# Shaping a minibinder for a DUF5753 domain-containing protein

A surface that mixes charged and hydrophobic side chains poses a chemical problem: a binder must cover the oily patches without leaving nearby charges stripped of water and short of partners. The target here, a DUF5753 domain-containing protein from Actinomycetes, has such a surface, with leucines and valines lying among glutamates and arginines.

Target sequence: MTATIEDVEAAKAKARVRHPAWFRDYARLEASAVEINFFSTLAPPGLLQTEDFVRTLLNGRQPLLSEETIEQRVVSRLARQEILTRWPLPMVTAVIDESVLRRRLGGRKVRQGQLERLLKSGRLRNITLQVLPLDCEENSGVDGPFVLLTPKGKQQVAYLEVQGVGQLITDPEQVRILAARYGSIRGQALTARESLALMQELLGEP

Starting minibinder, 74 residues: SNLSPEEQKRFFEEDRESRRRTFSRGLRIYRRQLKELAEAGGMTEEEREYYREFGRLLALMFPDEIEELFKKYF

Modelled complex:
Amino acid sequence: MTATIEDVEAAKAKARVRHPAWFRDYARLEASAVEINFFSTLAPPGLLQTEDFVRTLLNGRQPLLSEETIEQRVVSRLARQEILTRWPLPMVTAVIDESVLRRRLGGRKVRQGQLERLLKSGRLRNITLQVLPLDCEENSGVDGPFVLLTPKGKQQVAYLEVQGVGQLITDPEQVRILAARYGSIRGQALTARESLALMQELLGEP
Amino acid sequence: SNLSPEEQKRFFEEDRESRRRTFSRGLRIYRRQLKELAEAGGMTEEEREYYREFGRLLALMFPDEIEELFKKYF
């Protein structure tokens, strides 16, 4: 059975009432993770997004969301960040494509706030941030962004999302391939120190 | 380079306080929505599931307030 426009609209209506099952499975695994590895090419990692950036994304959503729905979804997205205050702290790594840092979604003030949060986050003892530069001649991540999750006491899984439809990947061979890609992507990225220096430079631009 | 343990603790405290302010606004909207649904004759089963799930998120910051609202509306 192939999804139709009516099927998509029905899924969106139910998503307004409840999160889809695949997202609830992802959120449960994320909440229990001891390690999370982000490869981000479209937006900053969700755990590191500011409220203003989240609002920018939600205000741009098609179809448009009501103000009350936006407020509820802001709470929902920021609630996931509570994982960063639990003990023991999860180990978080992120490789962020340079284009993410250069886009001006939400305007200058929103972009500056988002860069400031990334800079502060990159100084935390449990978070490592790296930038994949625009001028890199090798890029093992051209097939798109993904997340690796290592839940406590469980096998590593992967998650990817296209056009608001998520896929939780649990097959060990597929996960192994994505983990290998992540390793290559990290090797192609700037060091953590170079990456924070670039973010600081970008923050100083008009 | 990395923050000291004290600086990291302060960062997490400030960060959580900022989220608490957002959750406070969310709680005010939640109270209004529950009241409006009750005045309109109550919640459908789908609405009940949605608002219970959302309430559990708010309970991360406001557990006592949400417990009170669950007793009142659910």

All structures and outcomes here come from computation, and none is measured in the laboratory. Each step modifies the best design so far and is compared with it.

## Step 1

Q: What do S1D and L3A do in the binder's N-terminal loop?

A: They are predicted to be tolerated, without improvement, and are not kept. Both positions retain their backbone hydrogen bonds to target R123, and alanine rests against that arginine as leucine does. The reliance on backbone atoms may explain the tolerance.

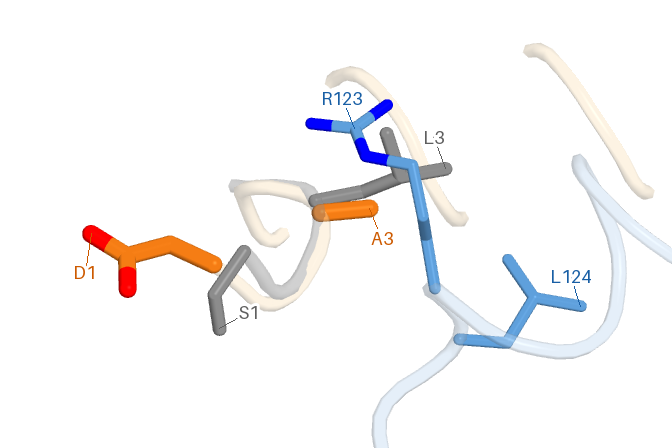
S1D and L3A near target R123 and L124, with old side chains in gray, new ones in orange and target residues in blue. Here and below, any dashes link polar atoms that lie close in one sampled model; some don't hold up in repeat predictions, and the text doesn't count them.

## Step 2

Q: How does the binder fare with N2G in the loop and R19Y in helix 1?

A: By the model it is about as likely to bind, so the starting design stays. Binder R19 forms a salt bridge with target E82 but lies near the positive target R117. Tyrosine gives up the bridge and hydrogen-bonds to R117, so lost attraction may offset relieved repulsion. Position 2 only grazes the target either way.

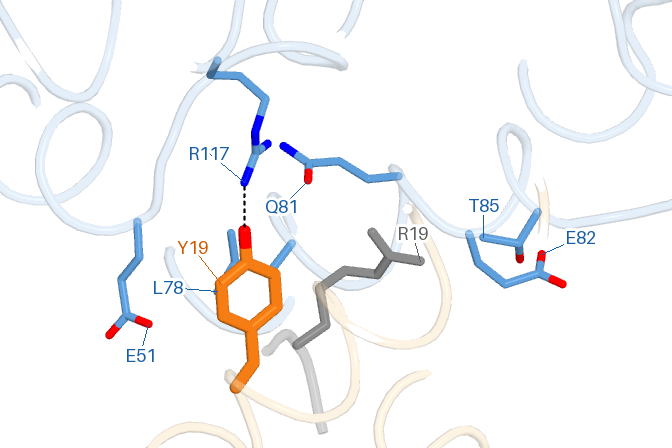
R19Y among target L78, Q81, E82 and R117.

## Step 3

Q: What follows from L3Q in the loop and R16S in helix 1?

A: The pair is computed to be neutral and is set aside. Glutamine trades leucine's contacts with target R123 for packing against L124, while serine loses the salt bridge to target E82. A new bridge between binder R25 and target E71 may compensate.

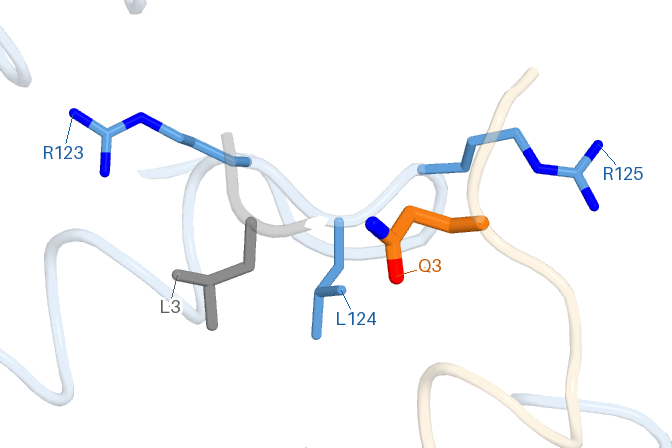
L3Q near target R123, L124 and R125, with the old binder overlaid on the new pose.

## Step 4

Q: What happens with P5Y and R16N in helix 1, plus E49D and F54T in helix 2?

A: This design is expected to be a weaker binder and is discarded. Tyrosine reaches target W87 and L89, but the shorter N16 and D49 lose salt bridges to target E82 and R18, respectively. Threonine gives up phenylalanine's cover of target Q72 and V75. These losses plausibly outweigh the gain, though no single substitution can be blamed.

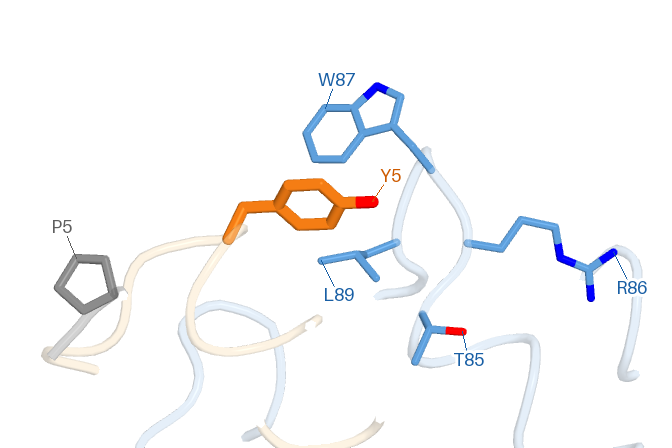
P5Y near target W87 and L89, with the old binder overlaid on the new pose.

## Step 5

Q: What is the effect of R19K alone, in helix 1?

A: It is computed to be favorable and is carried forward. Lysine preserves arginine's packing against target L78 and its salt bridge to E82, and adds hydrogen bonds to target Q81 and the L78 backbone. Target R117 remains close, so a better fit of the compact ammonium group is a likelier reason than escape from repulsion.

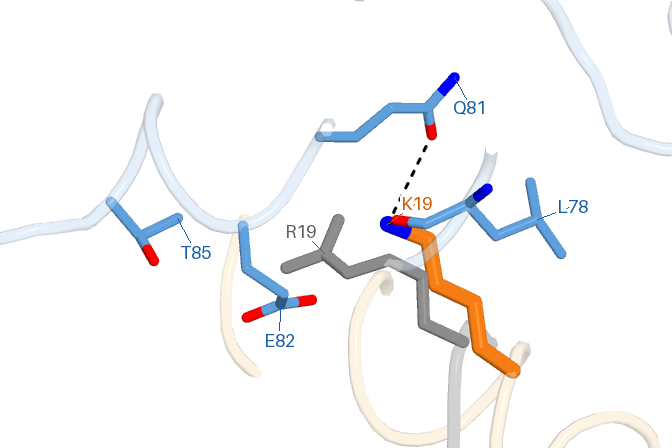
R19K beside target L78, Q81 and E82.

## Step 6

Q: How does T22V, a turn further along helix 1, compare?

A: Predicted binding is essentially unchanged, and threonine stays. Replacing its hydroxyl with a methyl removes a hydrogen bond to target E51 and adds packing against target V74, V75 and L78, apparently an even trade.

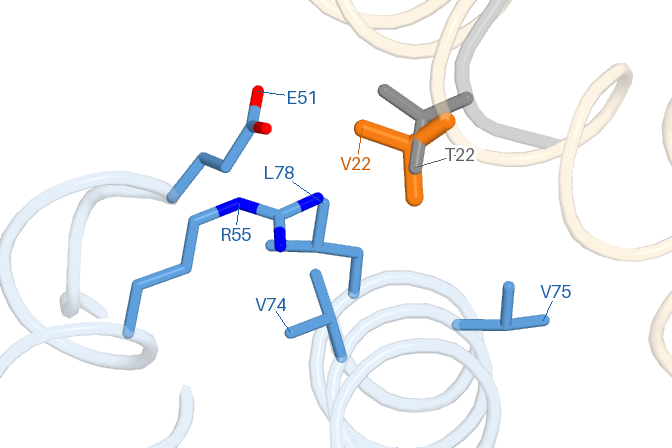
T22V beside target E51, V74, V75 and L78.

## Step 7

Q: What does E46D do in helix 2?

A: The model finds it neutral, and it is not retained. Glutamate has no lasting target contact, and aspartate only brushes target A15 and R18, so little seems to be at stake.

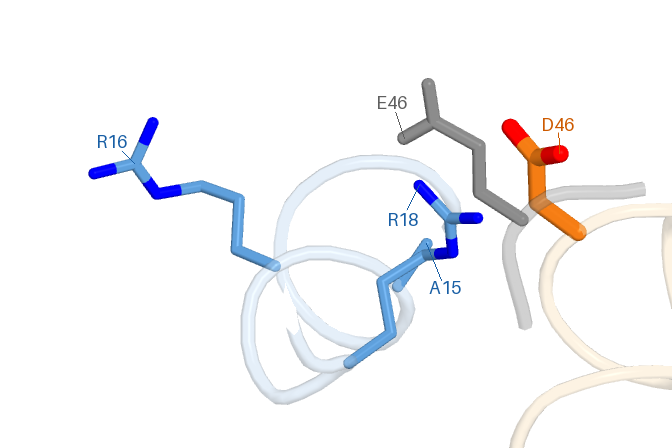
E46D near target A15, R16 and R18.

## Step 8

Q: What comes of N2K and L3F in the loop, with E17R and T22V in helix 1?

A: The combination is predicted to be advantageous, and all four are kept. Where asparagine leans on target R125, lysine hydrogen-bonds to the backbone of target G122, L124 and I127; backbone carbonyls are natural partners for its ammonium group. Phenylalanine extends leucine's packing from target R123 to K120 and L124.

Binder position 17 still makes no stable contact, and valine repeats the trade that is neutral alone. The loop is therefore a plausible source of the gain, but neither of its substitutions is isolated.

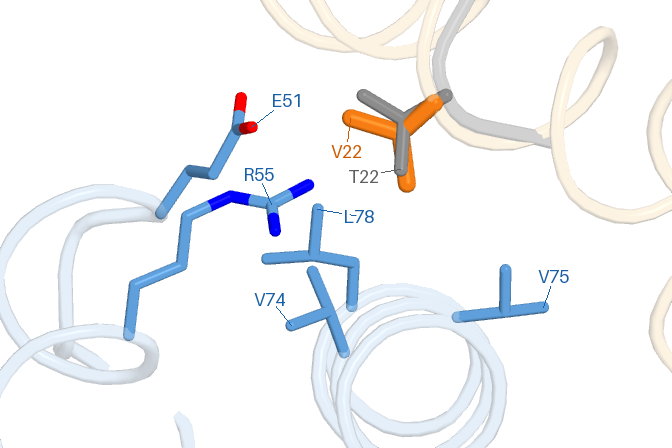
T22V among target E51, R55, V74, V75 and L78.

## Step 9

Q: How do E53K and L58Y in helix 2 affect the design?

A: They make it less likely to bind, by the model, and are dropped. Position 53 holds no steady contact before or after. Tyrosine settles against target V75, which leucine hardly reaches, while binder F54 loses that same valine and binder K19 loses its bridge to target E82. The larger ring may disturb existing packing, although the charge reversal could also contribute.

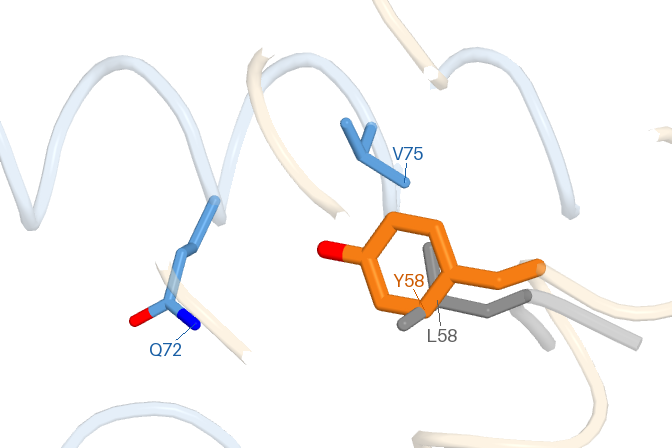
L58Y beside target Q72 and V75.

## Step 10

Q: What is the result of F12Q and F23Y in helix 1?

A: Together they are predicted to be damaging, so both phenylalanines stay. Glutamine keeps contact with target T85 but loses L124. Tyrosine keeps target A79 but leaves V75 and L78, and binder K19 again loses its salt bridge. Both substitutions bring polar groups to hydrophobic patches, a probable mismatch, though their effects cannot be separated.

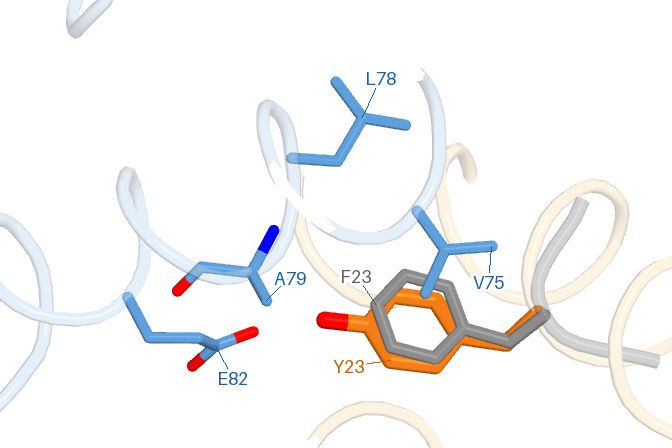
F23Y near target V75, L78, A79 and E82.

## Step 11

Q: What about F3E in the loop, with E47I, E49K and Y50R in helix 2?

A: The set is expected to bind about as well and is not adopted. Glutamate loses the ring's packing against target K120 and L124 but retains the backbone hydrogen bond with R123. Binder R50 adds contact with target H19, although it and binder K49 lie near the like-charged target R24. Position 47 stays unengaged. The contacts do not clearly explain why the cost is so small.

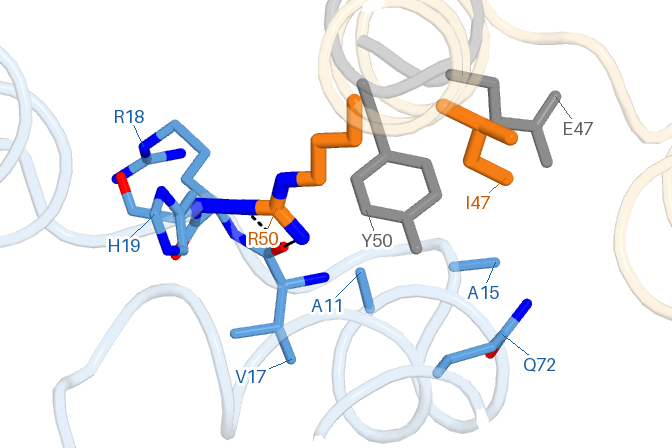
Y50R and E47I near target V17, R18, H19 and Q72.

## Step 12

Q: How do Q33M in helix 1 and F54Y in helix 2 fare?

A: They are computed to make little difference and are left out. Methionine lies against target E68 but forfeits glutamine's hydrogen bonds to E68 and Q72. Tyrosine covers target Q72 and V75 as phenylalanine does. A new salt bridge from binder E47 to target R16 may help balance the losses.

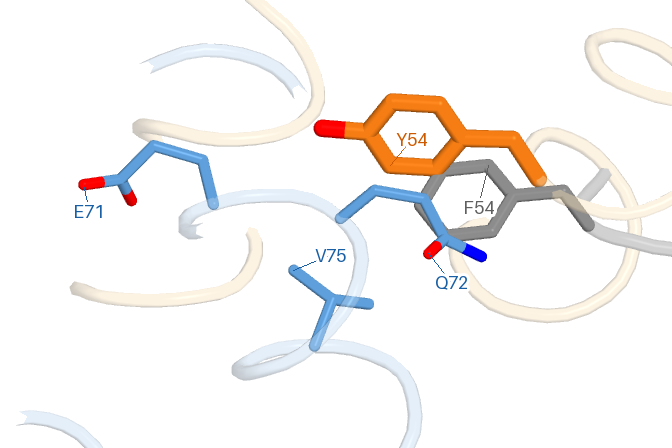
F54Y beside target E71, Q72 and V75.

## Step 13

Q: What does S24A change in helix 1?

A: It is predicted to be tolerated, with no benefit, so serine remains. Neither side chain engages the target, which probably accounts for the result.

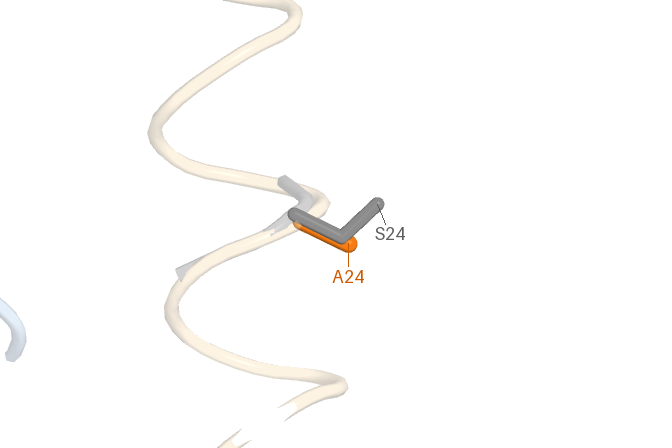
S24A, with no target residue close enough to draw.

## Step 14

Q: What happens with Y30T in helix 1 and M61F in helix 2?

A: A stronger binder is expected, and both substitutions are carried forward. Unlike methionine, phenylalanine rests against target E82, whose methylene groups can support a ring. Binder E53 also gains a salt bridge with target R18, and binder E49 and Y50 gain packing against target R18 and R16, respectively. Helix 2 may be better seated. Position 30 has no steady target contact in either form but could act indirectly, so the credit belongs to the pair.

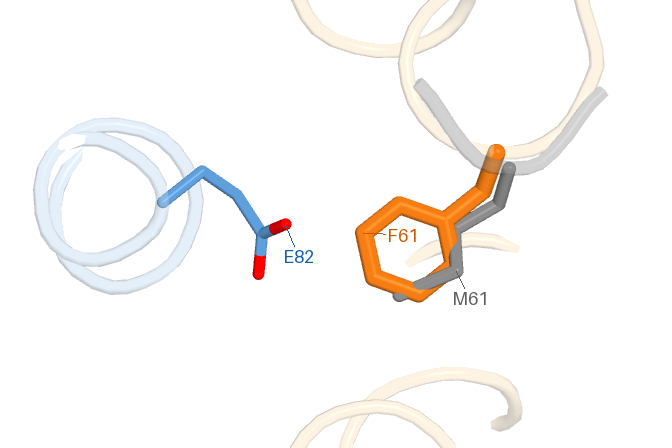
M61F beside target E82.

## Step 15

Q: How does the design respond to F23I in helix 1?

A: Binding is about equally likely, by the model, and phenylalanine is retained. Isoleucine holds target V75 and A79 but not L78, suggesting that an aliphatic side chain can suffice. Binder K19 loses its bridge to target E82 here too, so that loss alone is unlikely to explain steps 9 and 10.

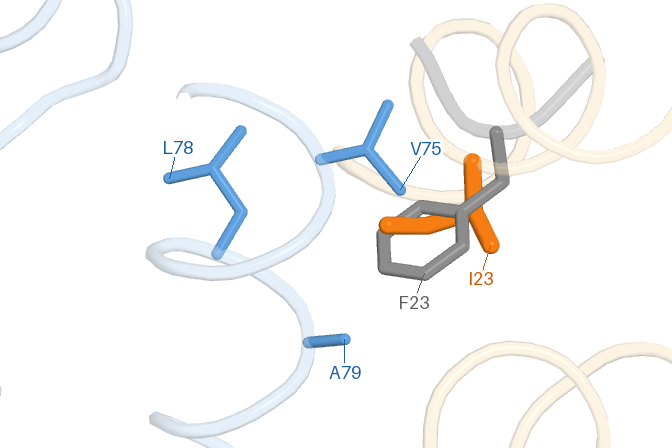
F23I beside target V75, L78 and A79.

## The final design

The best design overall comes from step 14 and carries N2K, L3F, E17R, R19K, T22V, Y30T and M61F. It is predicted to be a far better binder than the start, and its interface is modelled with confidence.

Final sequence: SKFSPEEQKRFFEEDRRSKRRVFSRGLRITRRQLKELAEAGGMTEEEREYYREFGRLLALFFPDEIEELFKKYF

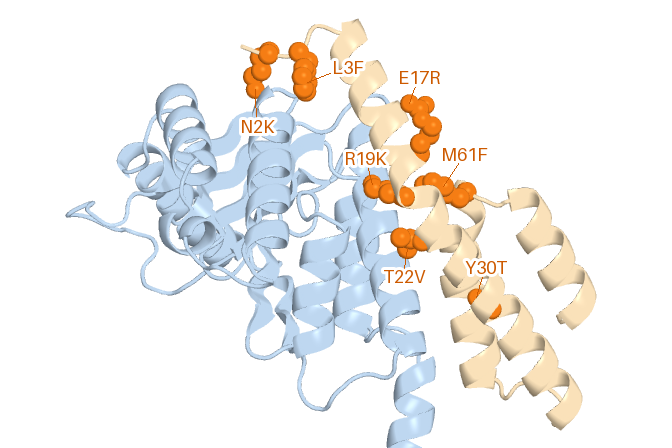
The final complex, with the target in pale blue, the binder in pale orange and side chains that differ from the start as orange spheres.

## What this target wants from a binder

The predictions favor hydrophobic cover along both helices. Binder F11 and F12 meet target L124, while binder V22, F23, F54 and L57 cover the patch around target V75, L78 and A79. Position 22 accepts threonine or valine, 23 accepts isoleucine, and 54 appears to accept tyrosine. Phenylalanine at 61 is favored in company with threonine at 30.

Around these patches, the modelled interface pairs opposite charges. Binder R16, K19, R25 and R32 face target glutamates, and binder D15, E49 and E53 face target arginines. Lysine at 19, preferred to arginine, is the only improvement isolated to one substitution. In the loop, the favored design has lysine at 2 bonding to the target backbone, while position 3 tolerates varied side chains.

The predictions disfavor making positions 12 and 23 more polar together, combining lysine at 53 with tyrosine at 58, and shortening 16, 49 and 54 alongside tyrosine at 5. Each of these combinations removes an existing phenylalanine contact with target V75, which suggests preserving the hydrophobic packing that positions 23 and 54 provide there.